An exposed β-strand poses a double chemical problem for a binder: its backbone needs precisely aligned hydrogen-bond partners, while its side chains need neighbours of suitable size and polarity. The site on this target, an ABM domain-containing protein, centres on such a strand, with greasy side chains flanking an acidic one and helices nearby.

Target sequence: MRSSCWSDVPLPRKKPKLILEHATLTIRPDGHEAFLAAFPQIRAHLVASRGCRSVDLYPSVDREDVYLLRVAWDTLEDHTEVFPGSEHGRAVLAELQDHVQSLDIVHFGGVPVSTSA

Starting nanobody (VHH) sequence: QVQLVESGGGLVQPGGSLRLSCAASGFTGYSVKDFAMGWFRQAPGQGLEAVAAISSGGGSTYYADSVKGRFTISRDNSKNTLYLQMNSLRAEDTAVYYCAAKYNSDPNGYSYTLYWGQGTLVTVSS

Computed backbone of the complex, before any changes:
Amino acid sequence: MRSSCWSDVPLPRKKPKLILEHATLTIRPDGHEAFLAAFPQIRAHLVASRGCRSVDLYPSVDREDVYLLRVAWDTLEDHTEVFPGSEHGRAVLAELQDHVQSLDIVHFGGVPVSTSA
Amino acid sequence: QVQLVESGGGLVQPGGSLRLSCAASGFTGYSVKDFAMGWFRQAPGQGLEAVAAISSGGGSTYYADSVKGRFTISRDNSKNTLYLQMNSLRAEDTAVYYCAAKYNSDPNGYSYTLYWGQGTLVTVSS
Repeated sequence: MRSSCWSDVPLPRKKPKLILEHATLTIRPDGHEAFLAAFPQIRAHLVASRGCRSVDLYPSVDREDVYLLRVAWDTLEDHTEVFPGSEHGRAVLAELQDHVQSLDIVHFGGVPVSTSA
Repeated sequence: QVQLVESGGGLVQPGGSLRLSCAASGFTGYSVKDFAMGWFRQAPGQGLEAVAAISSGGGSTYYADSVKGRFTISRDNSKNTLYLQMNSLRAEDTAVYYCAAKYNSDPNGYSYTLYWGQGTLVTVSS
């Protein structure tokens, strides 16, 4: 499998230190228990991935079947460039596809604004 | 919110044809042309395989080597529908086929939303 339309976007800005990935996961209908049972495998792959520093999962309190997956990375490239092509990234995507109807990914810098004031 | 619903799967003999459809709905403020879209499949006991994809601008297509010359991806933006025409089907094409759509929320594609359909089963068997 060669190139894909999924990967044809140019790079944006200089690499900041420590990146927080926020992935909002909408779970397939009636899939709550199955997703939580599968999550330890997903977590293990993420933890083993290059540059991954932490993995946390939070349930939404006001939208049923929604979770926040928060992953800390050494660099943006570790998540956006290296991870998708790795065996771990492919395994995570396959597991997520089984349980997740949609996901929304946004990245933040890892230094809180309140700590810099 | 975007929903993707696949249809057109079923049982077909080797050498036969099927056309899969993926109806997309829930586009608020966007057109289906703004999404990269594709078909993926998963056979029992196998990993997820990208079968065919079409770029957000519609200018580029991708096909897995295993399906080149037999499958054709297309979309009708006026109907918000993605198609996969599958010809000369083989037993190894048996799988659940998933429609997926990716919307990049920044020009570099680092922030994005990805949607998956529920899948439609294609069985190629005598």

Nothing here is measured; all structures and effects on binding are computed predictions. Numbering runs sequentially along each chain and follows no antibody scheme.

The nanobody lays its CDR3 loop along the strand. Binder Y112, L114 and framework W116 pair backbone to backbone with target I105, L103 and Q101, respectively. Each mutant is built from and compared with the baseline, the best design so far.

## Mutant 1: P107G, G109D, Y112R

Binder P107 and G109 make no lasting target contact, while Y112 rests against target L103 and I105. Relative to the baseline, these substitutions are predicted to weaken the association greatly. No reliable bound arrangement emerges. Putting a charge against greasy side chains is a plausible cause, though the other changes could also disturb the loop.

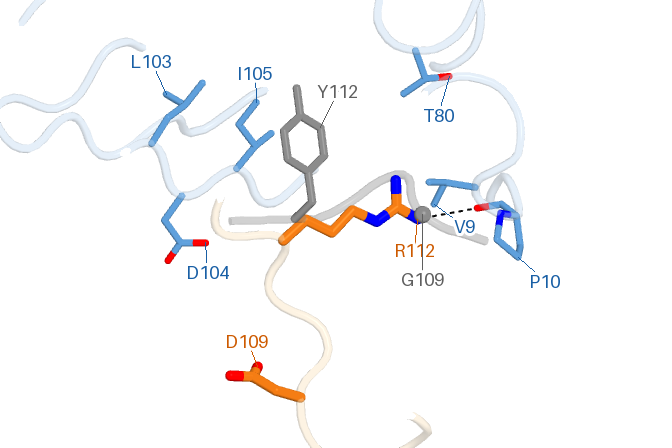
Y112R and G109D near target L103 and I105, with old side chains gray, new ones orange and target residues blue. In every panel, a dashed line is a polar contact in that particular model; the discussion ignores those that don't recur across predictions.

## Mutant 2: N104I, N108M, T113N

Of these binder residues, only T113 steadily engages the target, touching and hydrogen-bonding to D104. The mutant is a far weaker predicted hit than the baseline, and its placement is uncertain. Asparagine favours strand geometry less than threonine does, which may matter, but the new hydrophobic residues could share the blame.

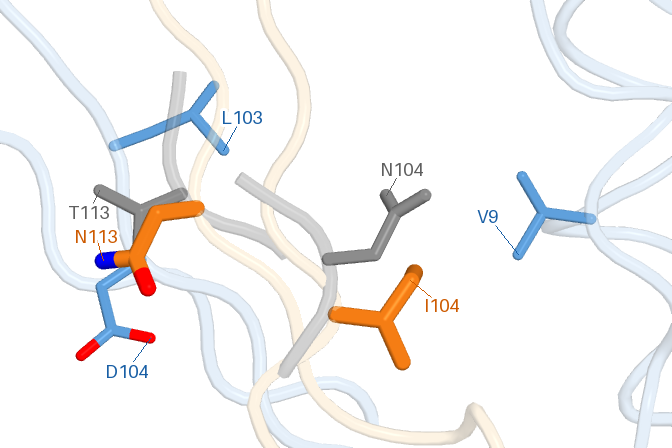
T113N and N104I with target V9, L103 and D104.

## Mutant 3: Y62F, Y112F, T113D

Binder Y62, in CDR2, has no regular target partner; Y112 and T113 together cover target L103 through I105. The substitutions yield a binder expected to grip far less firmly, with no dependable complex to inspect. Repulsion between the new aspartate and target D104 is a likely contributor.

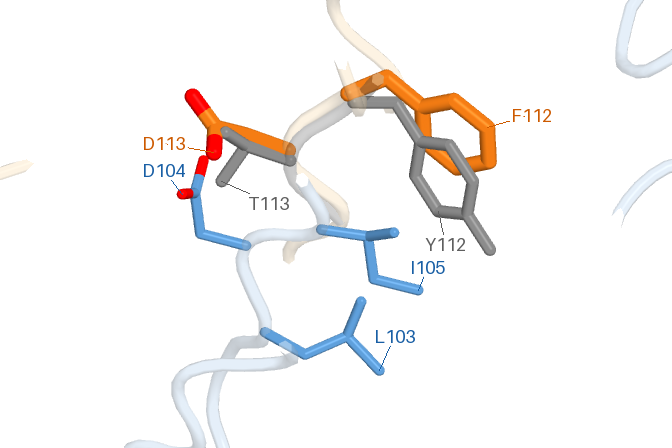
Y112F and T113D, overlaid on the earlier design's pose, beside target L103, D104 and I105.

## Mutant 4: Y62L, K102I, L114F

Binder L114 meets target L103 through both backbone pairing and packing, whereas Y62 and K102 lack consistent contacts. The combined change badly hurts modelled binding and leaves the docking unresolved. A rigid phenyl ring may crowd the paired strands, although its effect is not isolated.

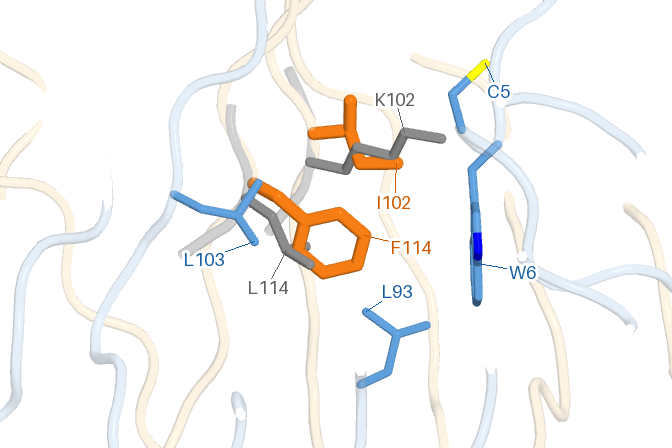
L114F and K102I with target W6, L93 and L103.

## Mutant 5: Y110F, S111G

Binder Y110 leans on target L76 and T80 and has a backbone hydrogen bond with H107; binder S111 touches target V106. In this mutant, the predicted interaction is essentially unaffected, so the baseline stays.

Binder F110 keeps the helix contacts without that hydrogen bond, G111 only grazes target I105, and binder Q42 gains a hydrogen bond to target Q97. The ring at position 110 seems to matter more than its hydroxyl.

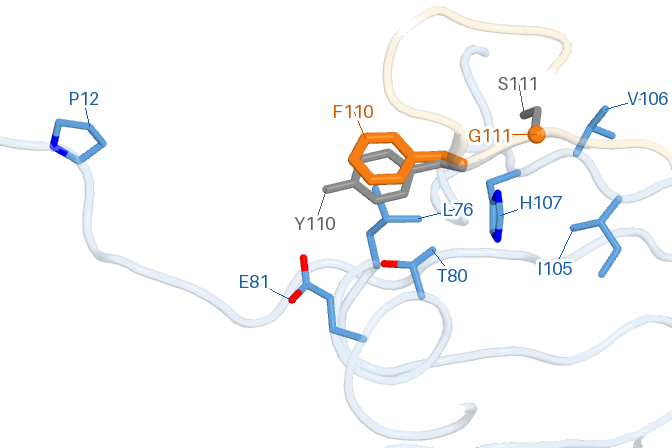
Y110F and S111G among target L76, T80, I105, V106 and H107.

## Mutant 6: I54L, T113Y

Binder I54, in CDR2, makes no sustained contact, and T113 is the partner of target D104. The pair of substitutions sharply weakens the computed association, and no trustworthy pose results. Tyrosine may be too long to present its hydroxyl to the aspartate, though I54L could also affect the nanobody's internal packing.

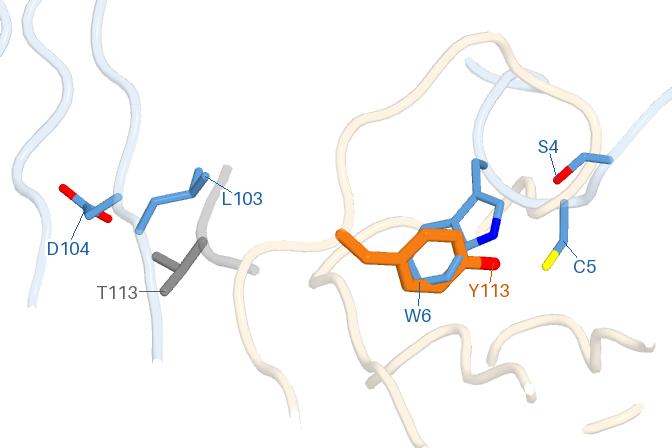
T113Y, superimposed on the earlier design's pose, near target W6, L103 and D104.

## Mutant 7: S55A, L114V

Binder S55 has no stable target contact, while L114 lies against target L103. This mutant is predicted to be a comparable hit to the baseline and is not kept.

V114 preserves both the packing and the backbone bond. Binder L48 picks up target A94, while binder Y110 loses target T80. Valine, compact and well suited to strands, appears an adequate replacement.

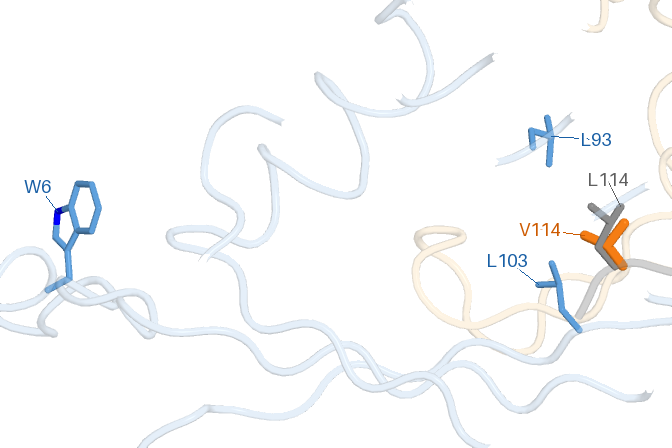
L114V with target W6, L93 and L103.

## Mutant 8: G109R, Y110K

Binder G109 has no fixed partner, but its neighbour Y110 sits on target L76 and T80. The substitutions yield a much looser predicted grip, and the binder cannot be placed reliably. Lysine probably replaces the ring's flat surface poorly, and losing glycine may restrict the loop.

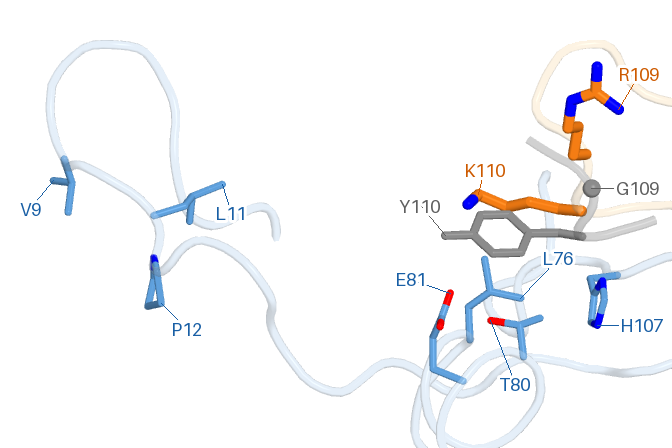
Y110K and G109R near target L76, T80, E81 and H107.

## Mutant 9: N108V, S111I

Binder S111 touches target V106; binder N108 makes no persistent contact. The change severely hurts predicted binding, leaving no convincing complex. Since glycine is tolerated at position 111, branched isoleucine may be too bulky there, although N108V remains a possible cause.

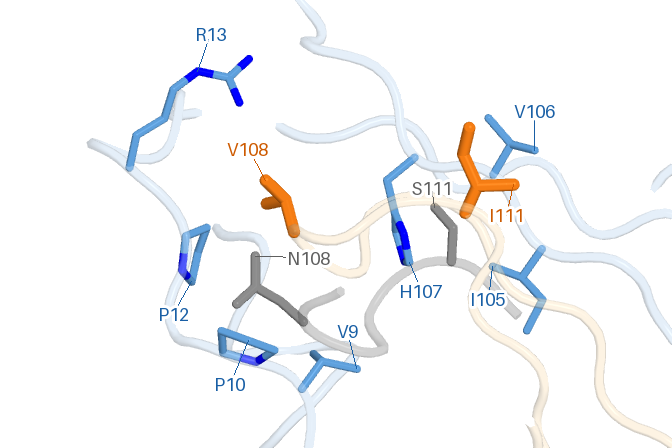
N108V and S111I with target P12, I105, V106 and H107.

## Mutant 10: Y62N, Y112F, Y115L

Binder Y112 covers target L103 and I105, binder Y115 meets target S102, and Y62 has no regular contact. The modelled interaction is about unchanged, and the starting design remains the baseline.

F112 and L115 retain their predecessors' contacts, so neither hydroxyl seems essential here. This also points away from Y112F as the cause of mutant 3's decline.

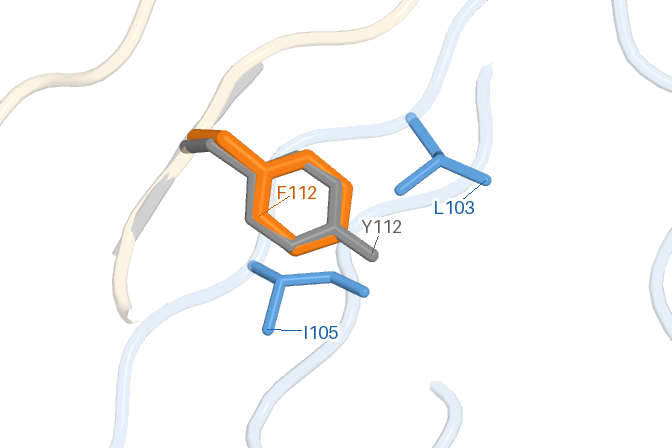
Y112F against target L103 and I105.

## Mutant 11: Y103K, S105F, Y112F

Binder Y103 and S105 are CDR3 residues without lasting contacts, while Y112 lies over target L103 and I105. Relative to the baseline, the substitutions strengthen the predicted association, and all three are carried forward.

F112 keeps the same contacts, and binder Y110 gains a hydrogen bond to target E81. Neither K103 nor F105 steadily touches the target, so the contacts explain little; an effect on loop shape is possible.

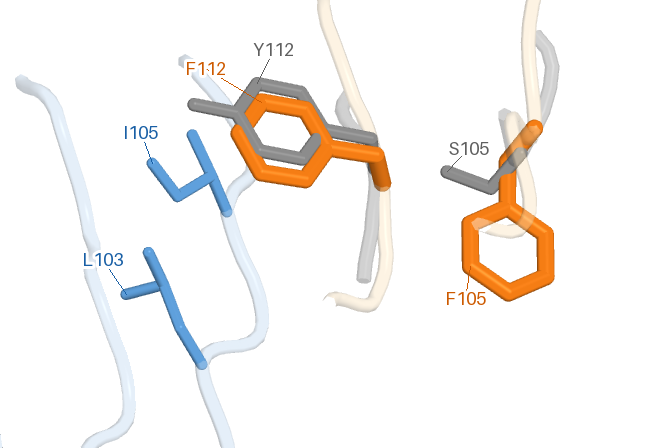
Y112F and S105F with target L103 and I105.

## Mutant 12: G29N, N104G, T113H

Binder G29, in CDR1, and N104 lack regular partners; T113 hydrogen-bonds to target D104. The mutant is a stronger predicted hit and becomes the baseline.

H113 keeps the bond and packing with target D104. The binder shifts, bringing its F105 onto target H79, T80 and H107. In exchange, binder L48, Y98 and Y110 lose contacts with target L93, Q97 and E81, respectively. Glycine may let the loop turn the neighbouring phenylalanine toward the target, but no single substitution can be credited.

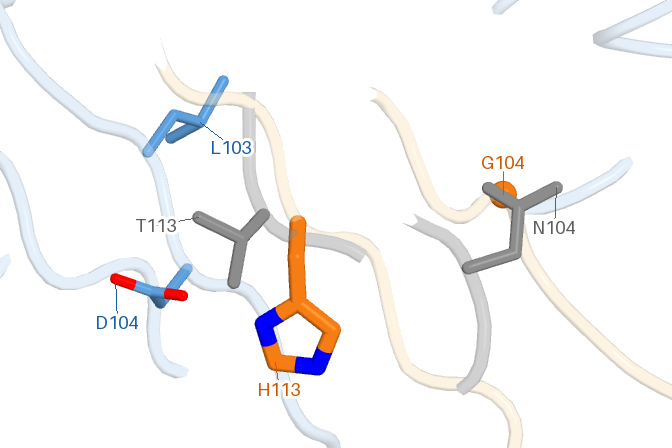
T113H and N104G beside target L103 and D104.

## Mutant 13: K102V, F112Y

Binder K102 has no consistent contact, and F112, here reverting to tyrosine, rests on target L103 and I105. The resulting binder is expected to grip more firmly, and both substitutions enter the baseline.

Y112 makes the same contacts, V102 gains none, and binder W116 leaves target Q97. These contacts do not explain the gain; valine might stabilise the base of CDR3.

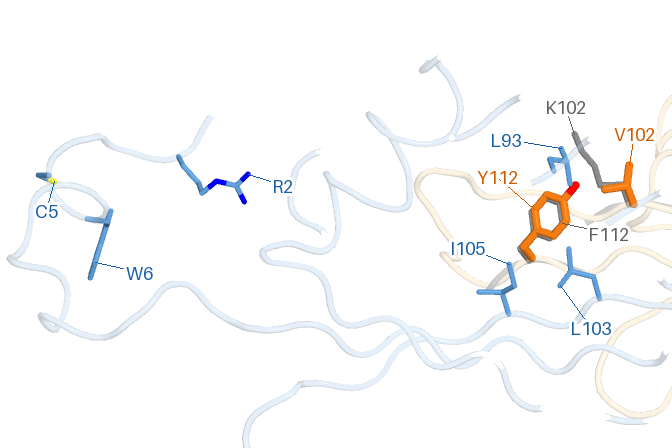
F112Y and K102V with target W6, L93, L103 and I105.

## Mutant 14: Y30E, F105T, H113T

Binder F105 now nestles among target H79, T80, P84 and H107. Binder H113 bonds to target D104, and Y30 has no stable contact. In this mutant, interaction is predicted to be strongly disfavoured, so the baseline stands.

T113 still engages target D104, but T105 loses the ring's contacts and E30 makes none. The pose moves: binder Y115 releases target D104, and binder W116 loses a hydrogen bond to target Q101. Binder V2 now bonds to that glutamine, and binder L48 meets target L93 and A94. Losing the aromatic anchor is the likeliest cause, though it is not tested alone.

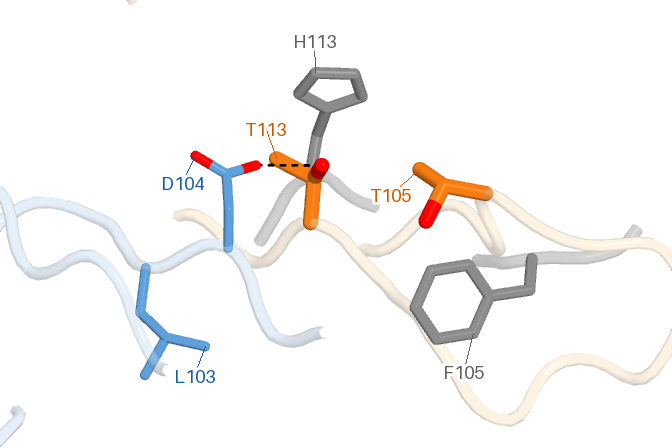
F105T and H113T near target L103 and D104, with the old binder overlaid on the new pose.

## Mutant 15: Y110N, Y112E, L114W

Binder Y110 contacts target L76, T80 and H107, while binder Y112 and L114 pair with target I105 and L103. The substitutions greatly weaken the computed association and are discarded. No credible pose remains, plausibly because polar groups replace two packing rings while tryptophan crowds the strand.

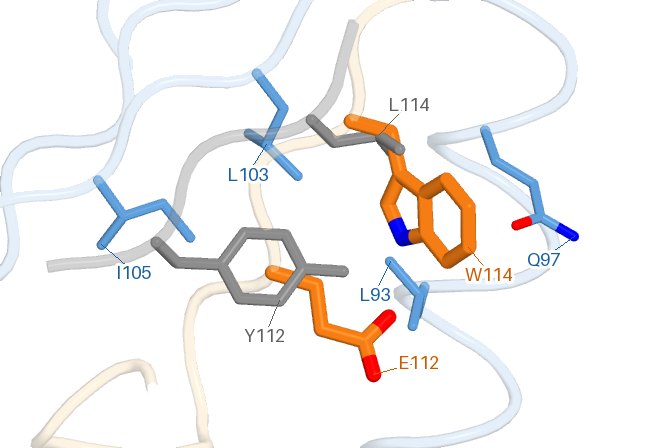
Y112E and L114W, laid over the earlier design's pose, with target L93, Q97, L103 and I105.

## The resulting design and the target's preferences

The best design is mutant 13, which has a confidently modelled interface and is predicted to bind far better than the start. It carries G29N, K102V, Y103K, N104G, S105F and T113H.

Final sequence: QVQLVESGGGLVQPGGSLRLSCAASGFTNYSVKDFAMGWFRQAPGQGLEAVAAISSGGGSTYYADSVKGRFTISRDNSKNTLYLQMNSLRAEDTAVYYCAAVKGFDPNGYSYHLYWGQGTLVTVSS

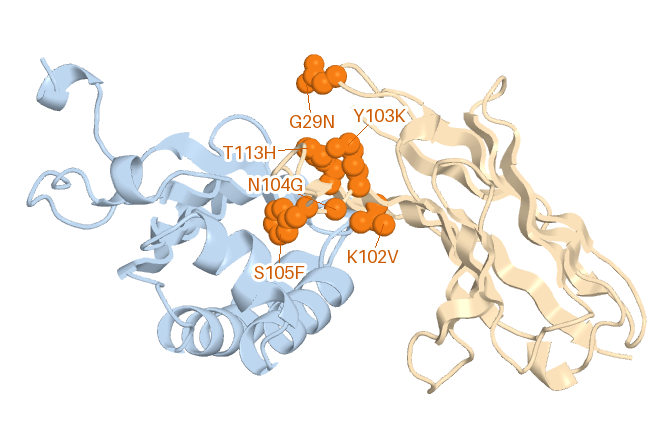
The whole final complex, with the target pale blue, the binder pale orange and side chains that differ from the start as orange spheres.

The predictions favour a binder whose positions 112, 114 and 116 pair with the backbone of target I105, L103 and Q101. Aromatic rings supply much of the packing: phenylalanine at 105 against target H79, T80, P84 and H107, and tyrosine or phenylalanine both at 110, against target L76 and T80, and at 112, over target L103 and I105. Target D104 is served by histidine or threonine at binder 113, joined in the final design by Y115. Position 111 appears to suit a small residue, and 114 leucine or valine. Binder V102, K103 and G104 accompany predicted gains, perhaps by shaping the loop.

The predictions argue against charges at binder 112, lysine or asparagine at 110, isoleucine at 111, large rings at 114, removal of the ring at 105, and aspartate, asparagine or tyrosine at 113. Each of these warnings is inferred from mutants carrying several substitutions together.